Designing an antibody Fv against a Bacteroides DUF4248 domain-containing protein

Let us begin with the surface our antibody covers on its target, a DUF4248 domain-containing protein from Bacteroides. It is built from helices and neighbouring loops, where lysines and arginines lie among methionines, leucines and phenylalanines, along with a few acidic side chains.

Here is the target sequence: MKHSEFVVKCYNKQELAQIYFPDLTIRASVNKLRRWMRRCKPLMDEILSTDFHPKTKAFFVREVRLITYYLGKPGDL

And here is the starting Fv: VH: EVQLVQSGAEVKKPGESLKISCKGSGYTFTHYGIGWVRQMPGKGLEWMGMIFLKKGKTYYSEKFKVQVTISADKSISTAYLQWSSLKASDTAMYYCARYEYLGFRYIDYWGQGTLVTVSS VL: DIVMTQTPLSLSVTPGQPASISCRSSQSLLDDDGFSYLHWYLQKPGQSPQLLIYEASTRFSGVPDRFSGSGSGTDFTLKISRVEAEDVGVYYCMQSGDDDETFGQGTKVEIK

Predicted complex (target, then binder):
């Protein structure tokens, strides 16, 4: 079994969500990732202070670092 | 509970300026967006634009882009819609509305509306 | 610009009977994340609009289960399984795609 070595880089929304929740459909994984992010107030405070906005189709390196810092790396839960 | 409370009705003449307000409460104001929607008498809803409050980024419908200014004062949880020079065709009901923010991009709560009447 | 077309524009329904409203977009509203960014609102007489359904099929909190949404891409439907007197008003679809956001023309639902 391969432990994923998560690489911090730019990801499309669906790519990152699928890495976090590989057993879910694309829609379900994106929905779950957004729900996890929304419930984490410190993450929301920091990520909304970046260039991120709701119509962005990708998470850039800064957003990915924030997500993994607060929610943990994919595979680590 | 989430509330959006708008400023009161306005009666204005063509050429006058106007700034109407929308105060949000019951939630972390800067974690959401505030949009503005026009409804002309007897007509449907028209999206005018929005502001994402944390960074103050604004988006405008092409139709309204040069006609209005959207702004906010985060210290008092208030968003604004502003005209520099009103026209009679600006007579309408104006709603503010809160955007659910993380990628779903829909309006979840609406203000009560501000009726703006512009007549000679 | 994405054009949203609702049909019918007006609908008279016998109480307790089903109602169905169609919304068609000029471009696909399905994003790479698997969501169709299509939402349904009801404006009751004399009131502000209220959210019913978001992302084509998800009921907003507190919305009765007689309301359901379906569709993906360009063709969407709002269904009311049994229309009640409190359901009268104008129903709007709204797209929240990349640039501008657009409402349909509205569908007025009345009790006959």
């Amino acid at each position: 079994m391969k432990h994923s070595e998560f690489v911090v880089k730019c990801y499309n929304k669906q790519e990152l969500a699928q890495i976090y929740f590989p057993d879910l459909t694309i829609r379900a994984s994106v929905n779950k990732l957004r729900r996890w992010m929304r419930r984490c107030k410190p993450l929301m405070d920091e990520i909304l202070s970046t260039d991120f906005h709701p119509k962005t189709k990708a998470f850039f390196v800064r957003e990915v670092r924030l997500i993994t810092y607060y929610l943990g790396k994919p595979g680590d839960l | 509970e989430v509330q959006l409370v708008q400023s009161g009705a306005e009666v204005k003449k063509p050429g006058e300026s106007l700034k109407i307000s929308c105060k949000g409460s019951g939630y972390t104001f800067t974690h959401y967006g505030i949009g503005w929607v026009r409804q002309m008498p007897g007509k449907g809803l028209e999206w005018m634009g929005m502001i994402f409050l944390k960074k103050g980024k604004t988006y405008y419908s092409e139709k309204f882009k040069v006609q209005v200014t959207i702004s906010a004062d985060k210290s008092i949880s208030t968003a604004y819609l502003q005209w520099s020079s009103l026209k009679a065709s600006d007579t309408a009901m104006y709603y503010c509305a809160r955007y659910e923010y993380l990628g779903f991009r829909y309006i979840d709560y609406w203000g009560q509306g501000t009726l703006v009447t512009v007549s000679s | 610009d994405i054009v949203m077309t609702q049909t019918p524009l007006s609908l008279s329904v016998t109480p307790g009977q089903p109602a169905s409203i169609s919304c068609r977009s000029s471009q696909s509203l399905l994003d790479d994340d698997g969501f169709s960014y299509l939402h349904w609102y009801l404006q009751k007489p004399g009131q502000s609009p209220q959210l019913l359904i978001y992302e084509a099929s998800t009921r907003f909190s507190g919305v009765p289960d007689r309301f359901s949404g379906s569709g993906s891409g360009t063709d969407f439907t709002l269904k009311i399984s049994r229309v009640e007197a409190e359901d009268v008003g104008v129903y709007y679809c709204m797209q929240s795609g990349d640039d501008d956001e657009t409402f349909g023309q509205g569908t007025k639902v009345e009790i006959k």

Antibody residues carry the label HC for heavy chain or LC for light chain, and numbering is sequential along each chain. Each variant is built on, and compared with, the best design so far, which we call the baseline. Every structure, and every gain, loss or lack of change, is a computed estimate rather than a measurement.

1. We start in CDR-H3 with HC Leu102→Asp and HC Gly103→Ser. The leucine rests against target Met37, Arg38, Met44 and Phe52, while the glycine only grazes target Lys13, Arg34 and Pro54. The pair is predicted to impair binding, and we keep the starting design. No reliable arrangement of the complex emerges, so we can only infer that a carboxylate suits the leucine's largely nonpolar surroundings poorly.

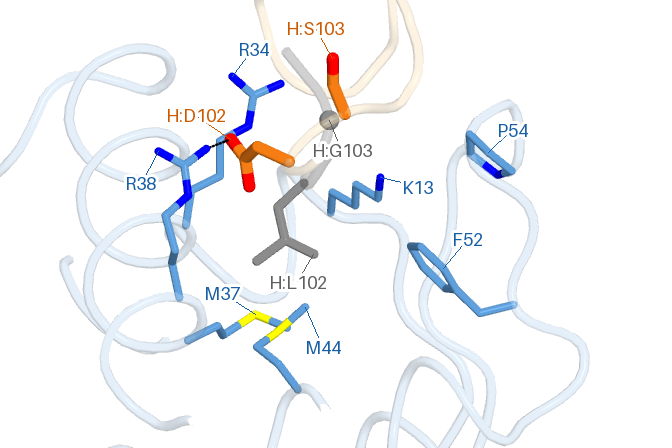
HC Leu102→Asp and HC Gly103→Ser, with old side chains in gray, new ones in orange, and target residues including Lys13, Met37, Arg38 and Phe52 in blue. These views use one predicted model apiece and draw its polar contacts as dashes; some don't hold up in repeat predictions, and the text doesn't count them.

2. Now take HC Phe52→His, in CDR-H2, with HC Leu102→Val. The phenylalanine lies on target Pro54, and the leucine reaches target Met37, Arg38, Met44 and Phe52. These mutations are predicted to impair binding severely, and the antibody's placement is uncertain. Valine may be too short to fill the leucine's space, or histidine too polar for the proline; we cannot separate the two.

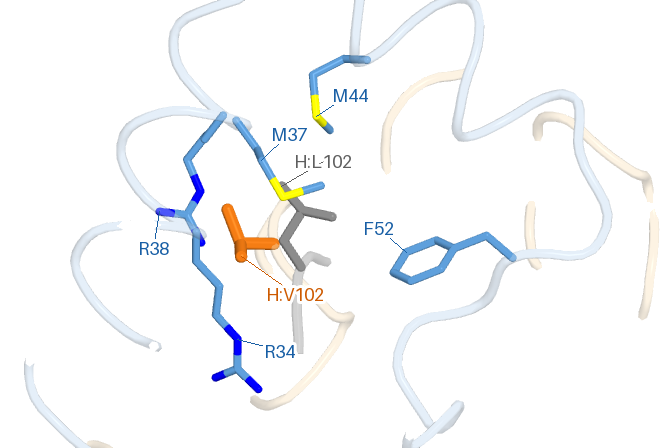
HC Leu102→Val near target Met37, Arg38, Met44 and Phe52, with the variant laid onto the baseline's pose.

3. This variant combines HC Thr30→Val in CDR-H1 with LC Asp32→Pro in CDR-L1. The old residues merely brush target Leu48 and Gln14, respectively. The prediction is a large impairment of binding, with no dependable structure to inspect. Such light contacts do not explain it, although proline could distort its loop.

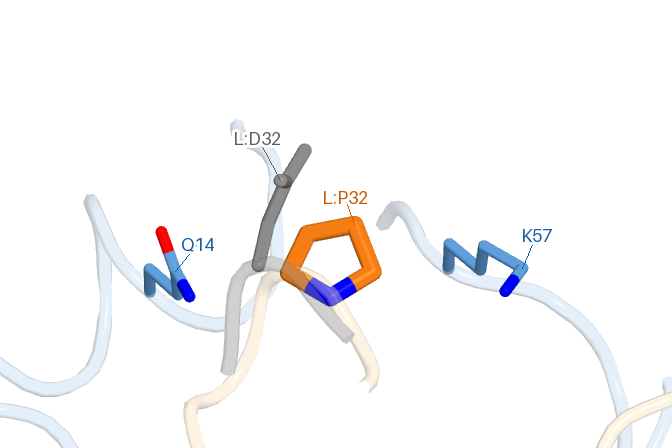
LC Asp32→Pro beside target Gln14 and Lys57.

4. Within CDR-H2, we try HC Phe52→Leu and HC Lys55→Tyr. The phenylalanine covers target Pro54, and the lysine skims the target from Leu48 to Asp51. Binding is predicted to be greatly impaired, and the complex has no well-defined geometry. Perhaps a bulky ring fits this loop less well than a flexible positive side chain, but either mutation could be responsible.

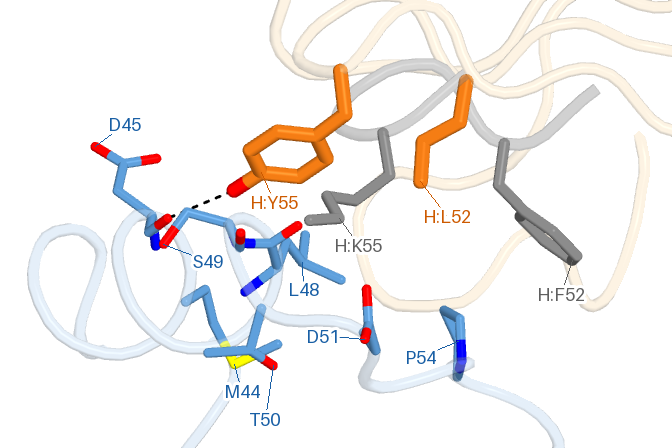
HC Lys55→Tyr and HC Phe52→Leu with target Leu48, Ser49, Asp51 and Pro54.

5. Consider HC His31→Ile with LC Glu55→Tyr. The CDR-H1 histidine sits against target Lys41, Met44 and Leu48 and hydrogen-bonds to target Asp45; the CDR-L2 glutamate makes a backbone hydrogen bond to target Arg27. Together they are predicted to impair binding strongly, leaving the docking unresolved. Isoleucine cannot supply histidine's side-chain hydrogen bond, and tyrosine removes a negative charge near an arginine, so both are plausible costs.

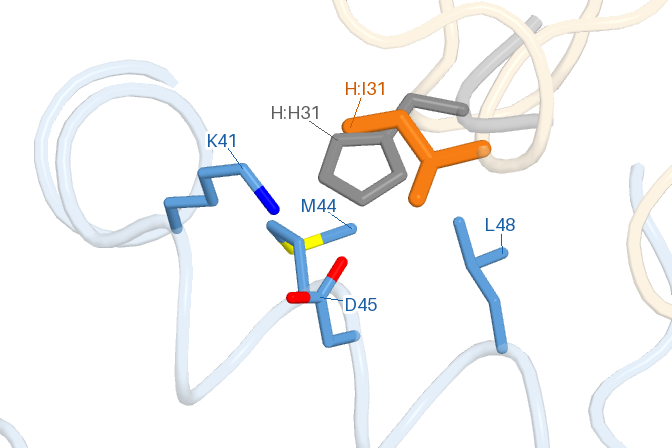
HC His31→Ile among target Lys41, Met44, Asp45 and Leu48.

6. Three mutations come together here: HC Phe52→Met, HC Lys54→Leu and HC Gly103→Tyr. The phenylalanine touches target Pro54, the CDR-H2 lysine lies along target Asp45, Leu48 and Ser49, and the glycine has only glancing contacts. The combination is predicted to improve binding and becomes the baseline. Methionine and leucine keep their predecessors' partners. The tyrosine settles against target Lys13, Val30, Arg34 and Phe59 and hydrogen-bonds to that lysine's backbone, while HC Leu102 gains a backbone hydrogen bond to the same lysine. Filling space that glycine left empty is a likely benefit, though the credit belongs to the set.

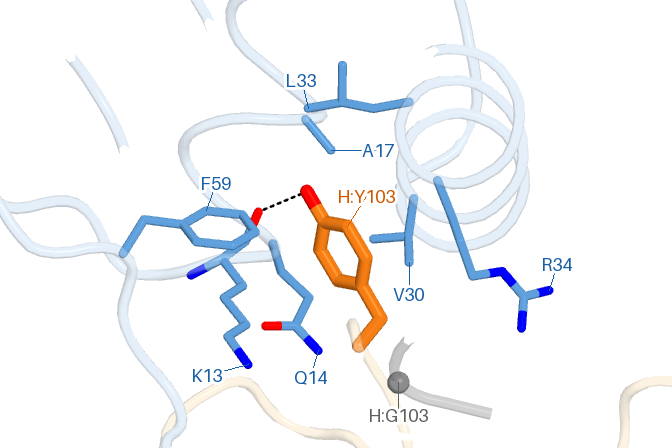
HC Gly103→Tyr with target Lys13, Val30, Arg34 and Phe59.

7. Next come HC Tyr103→Phe and, in CDR-L3, LC Asp99→Asn. The tyrosine has the packing and the hydrogen bond we just saw, and the aspartate makes a backbone hydrogen bond to target Lys55. Predicted binding improves, so both mutations join the baseline. Asparagine keeps the backbone bond. Phenylalanine gives up the tyrosine's hydrogen bond but adds target Leu33 and Met37 to the ring's neighbours, which suggests a pocket that suits a wholly nonpolar ring.

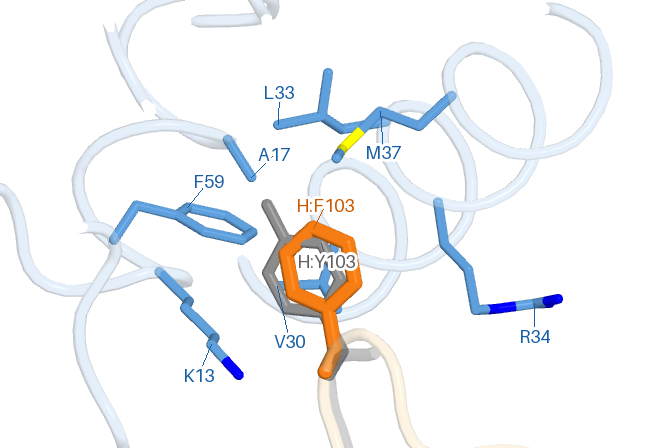
HC Tyr103→Phe with target Val30, Leu33, Met37 and Phe59.

8. We turn to HC Leu54→Asp, HC Phe103→Trp and LC Asn99→Tyr. The leucine contacts target Leu48 and Ser49, the phenylalanine occupies its pocket, and the asparagine's backbone bonds to target Lys55. This variant is predicted to impair binding and is set aside. Tryptophan reaches the same residues as phenylalanine, aspartate loses target Ser49, and tyrosine leans on target Lys55 without the hydrogen bond. HC Lys55 also loses a salt bridge to target Asp51. The larger ring apparently offers too little to offset these losses.

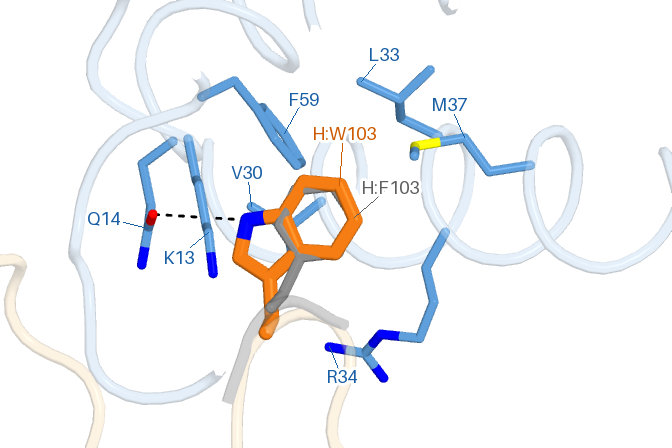
HC Phe103→Trp with target Lys13, Leu33, Arg34, Met37 and Phe59.

9. What about HC Leu54→Lys, HC Leu102→Asp and HC Phe103→Ser? The first leucine touches target Leu48 and Ser49, while the two CDR-H3 residues cover a patch including target Val30, Leu33, Met37, Met44, Phe52 and Phe59. Computed binding is heavily impaired, and no trustworthy placement is found. Lysine merely restores the starting residue, so the likelier cause is replacing two hydrophobic anchors with small polar groups.

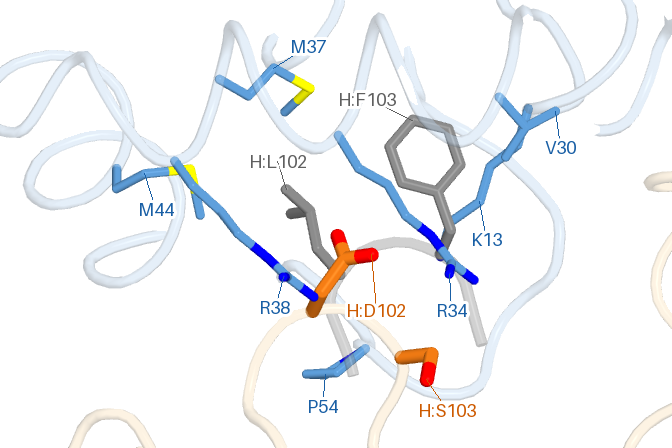
HC Leu102→Asp and HC Phe103→Ser near target Val30, Arg34, Met37 and Met44.

10. Here HC Leu102→Asp is paired with LC Asp32→Ser. The leucine nestles among target Arg34, Met37, Arg38, Met44 and Phe52; the old aspartate scarcely reaches target Lys57. The pair is predicted to impair binding sharply. HC Asp102 keeps the backbone hydrogen bond to target Lys13 and forms a salt bridge with target Arg38, and the serine makes a backbone hydrogen bond to target Gln14. But the leucine's packing is gone, and HC Tyr101 and HC Phe103 lose target Phe52 and Leu33, respectively. A salt bridge seems poor compensation for that nonpolar contact.

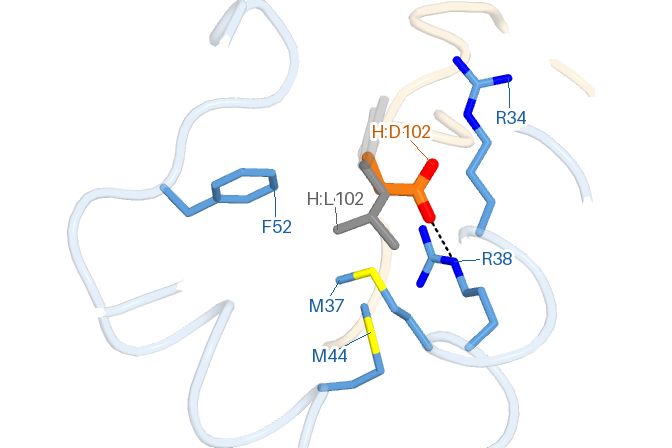
HC Leu102→Asp among target Arg34, Met37, Arg38, Met44 and Phe52.

11. This variant carries HC Gly33→Leu and HC Leu102→Asp. The glycine, in CDR-H1, has no consistent target contact, whereas the old leucine lies against target Met37, Met44 and their neighbours. We see a large predicted impairment of binding, without a settled complex. The lost packing probably matters, and a new side chain in place of glycine might also crowd the antibody's own loops.

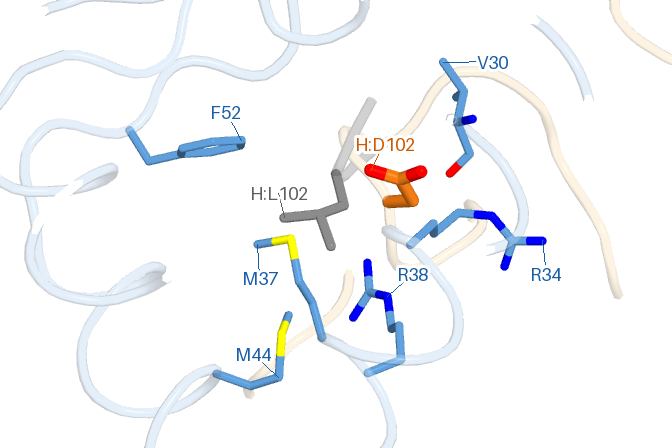
HC Leu102→Asp near target Met37, Arg38 and Met44, with the variant superimposed on the baseline's pose.

12. Now we combine HC His31→Tyr with HC Leu102→Asp. The histidine hydrogen-bonds to target Asp45 and, through backbone, to target Arg38, and both old residues touch target Met44. These mutations are predicted to impair binding greatly, and the new contacts cannot be assigned. Since every variant with this aspartate has fared poorly, we learn little about the tyrosine itself.

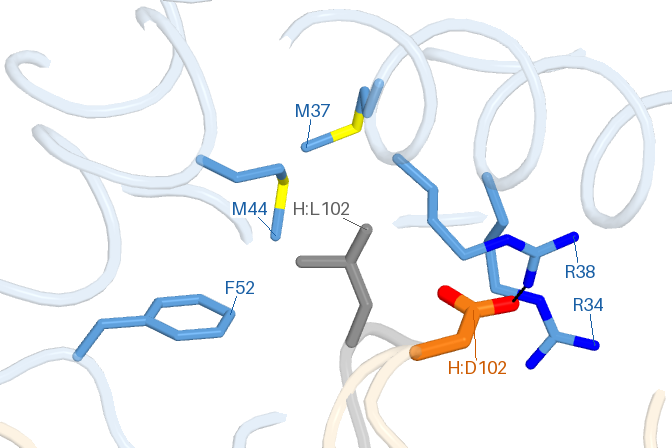
HC Leu102→Asp beside target Arg34, Arg38, Met44 and Phe52.

13. Take HC Glu100→His, HC Phe103→Tyr and LC Asp32→Ile. The CDR-H3 glutamate forms salt bridges with target Arg34 and Arg38, the phenylalanine reaches in to target Leu33 and Met37, and the aspartate grazes target Lys57. Binding is predicted to be severely impaired, with no clear docking geometry. Tyrosine was accommodated in an earlier baseline, so suspicion falls mainly on losing the charge between the arginines, though isoleucine may contribute.

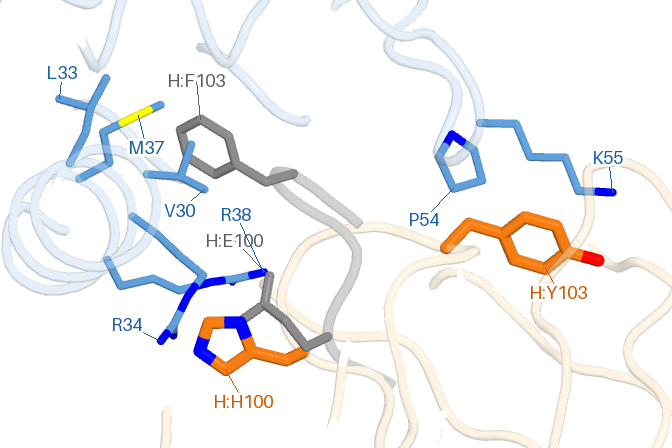
HC Phe103→Tyr and HC Glu100→His near target Leu33, Arg34, Met37 and Arg38, with the variant laid onto the baseline's pose.

14. Our next pair is HC Phe104→Trp, in CDR-H3, and LC Asp32→Ser. In the current baseline, the phenylalanine touches target Gln14, and the aspartate only brushes target Lys57. The variant is predicted to improve binding, and we carry both mutations forward. Tryptophan lies against target Arg27 and Val30, while serine remains peripheral. LC Asp33 gains a backbone hydrogen bond to target Gln14 and LC Glu101 a salt bridge to target Lys55, although some other light-chain contacts lapse. The broad indole may cover the helix better, but its effect is not isolated.

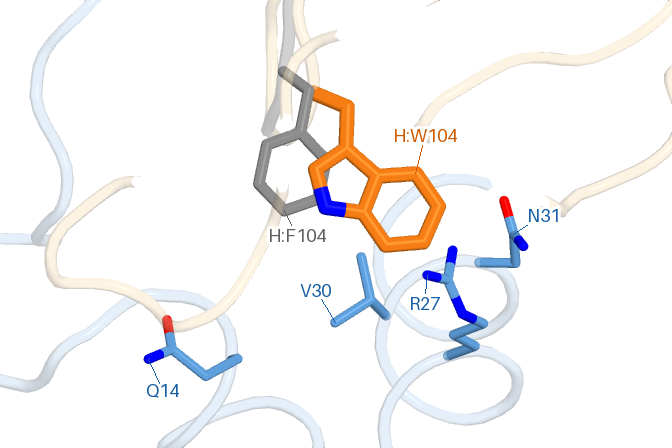
HC Phe104→Trp with target Gln14, Arg27, Val30 and Asn31.

15. We now try HC Phe103→Asp and HC Trp104→Phe. The old phenylalanine fills the pocket around target Leu33, Met37 and Phe59, and the tryptophan covers target Arg27 and Val30. Predicted binding is impaired. The antibody shifts: aspartate forms salt bridges with target Lys13 and Arg34 and a backbone hydrogen bond with target Lys55, while HC Phe104 moves to target Leu48 and Pro54. Charge pairing again appears unable to replace hydrophobic packing.

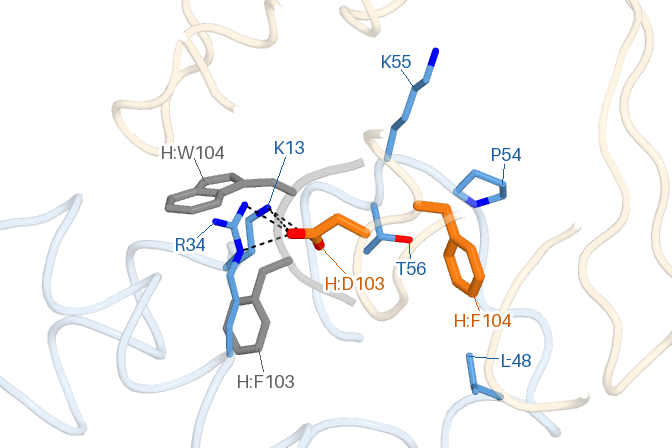
HC Phe103→Asp and HC Trp104→Phe near target Lys13, Arg34, Leu48 and Pro54, with the baseline antibody laid onto the new pose.

16. Moving along CDR-H3, we have HC Trp104→Phe and HC Arg105→Thr. The tryptophan rests on target Arg27 and Val30; the arginine lies against target Pro54 and Lys55, close to that lysine's like charge. The result is a large predicted impairment of binding, with the placement left uncertain. Earlier baselines docked with phenylalanine here, which suggests that the arginine's long side chain is worth more than any relief from repulsion.

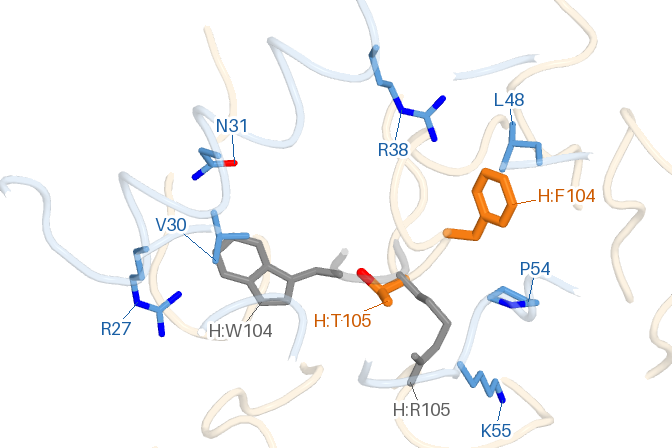
HC Trp104→Phe and HC Arg105→Thr near target Arg27, Val30, Pro54 and Lys55, with the variant superimposed on the baseline's pose.

17. Consider HC Tyr101→Leu with LC Asp31→Thr. The CDR-H3 tyrosine contacts target Leu48, Phe52 and Pro54, and the CDR-L1 aspartate forms a salt bridge with target Lys57. Binding is predicted to be essentially unchanged, so the baseline stays. Leucine makes only faint contacts, and threonine touches the lysine without a salt bridge. The contacts do not explain why these losses cost so little.

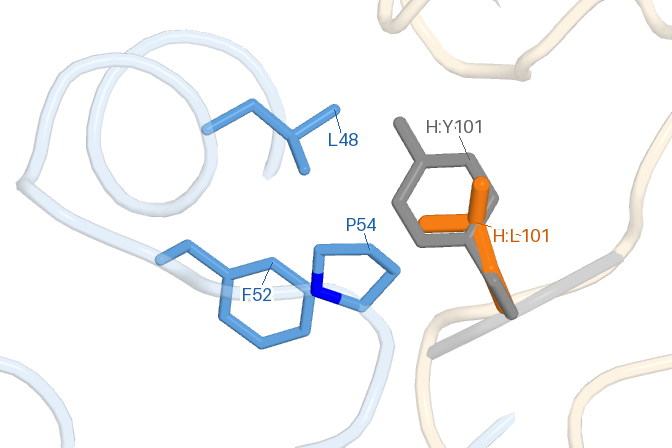
HC Tyr101→Leu with target Leu48, Phe52 and Pro54.

18. Here we pair HC Leu54→Ile with the framework mutation LC Tyr54→Gly. The leucine touches target Leu48 and Ser49, and the tyrosine hydrogen-bonds to target Asn31. The predicted effect on binding is about neutral, and neither is kept. Isoleucine contacts target Asp45 and Leu48, while glycine hardly reaches target Arg27. HC Trp104 picks up a hydrogen bond to target Asn31, which may compensate for the tyrosine's.

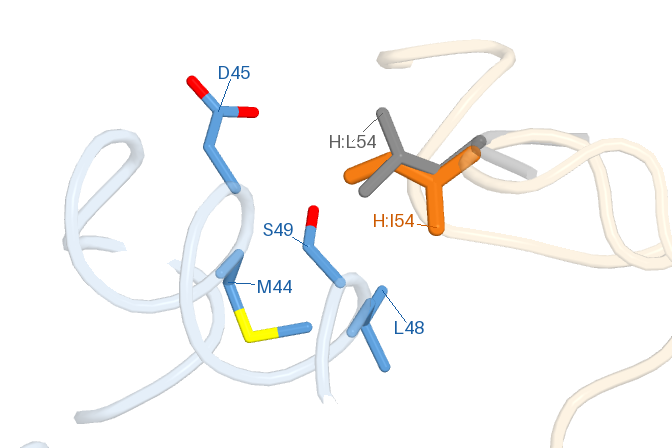
HC Leu54→Ile with target Met44, Asp45, Leu48 and Ser49.

The best design overall is therefore variant 14, whose predicted binding is greatly improved over the start and whose interface is modelled with confidence. It carries HC Phe52→Met, HC Lys54→Leu, HC Gly103→Phe, HC Phe104→Trp, LC Asp32→Ser and LC Asp99→Asn.

Here is its sequence: VH: EVQLVQSGAEVKKPGESLKISCKGSGYTFTHYGIGWVRQMPGKGLEWMGMIMLLKGKTYYSEKFKVQVTISADKSISTAYLQWSSLKASDTAMYYCARYEYLFWRYIDYWGQGTLVTVSS VL: DIVMTQTPLSLSVTPGQPASISCRSSQSLLDSDGFSYLHWYLQKPGQSPQLLIYEASTRFSGVPDRFSGSGSGTDFTLKISRVEAEDVGVYYCMQSGDNDETFGQGTKVEIK

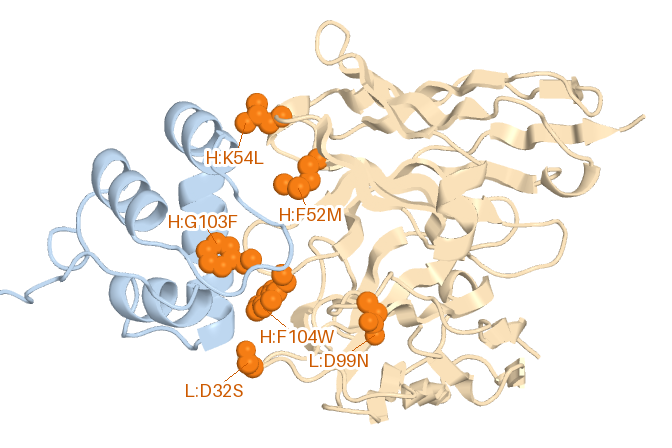
The whole final complex, with the target in pale blue, the antibody in pale orange, and side chains that differ from the start as orange spheres.

So what does this target want from a binder? The predictions favor a hydrophobic centre in CDR-H3: leucine at HC 102 against target Met37, Met44 and Phe52, phenylalanine at HC 103 reaching target Leu33 and Phe59, and tryptophan at HC 104 across target Arg27 and Val30. In CDR-H2, the favored design places nonpolar side chains at HC 52 and HC 54, against target Pro54 and Leu48.

Around that centre, they favor keeping polar partners: HC Glu100 for target Arg34 and Arg38, HC His31 for target Asp45, HC Lys55 for target Asp51, and LC Glu55 for target Arg27, along with the long side chain of HC Arg105 over target Pro54. There appears to be more freedom at HC 101, LC 31 and LC 54. Because mutations always came in groups, these individual preferences remain inferences.

The predictions argue against stripping away those polar partners and, more tentatively, against proline at LC 32. Above all, they disfavor small polar or acidic residues at HC 102 and HC 103, even where the target's lysines and arginines offer them salt bridges.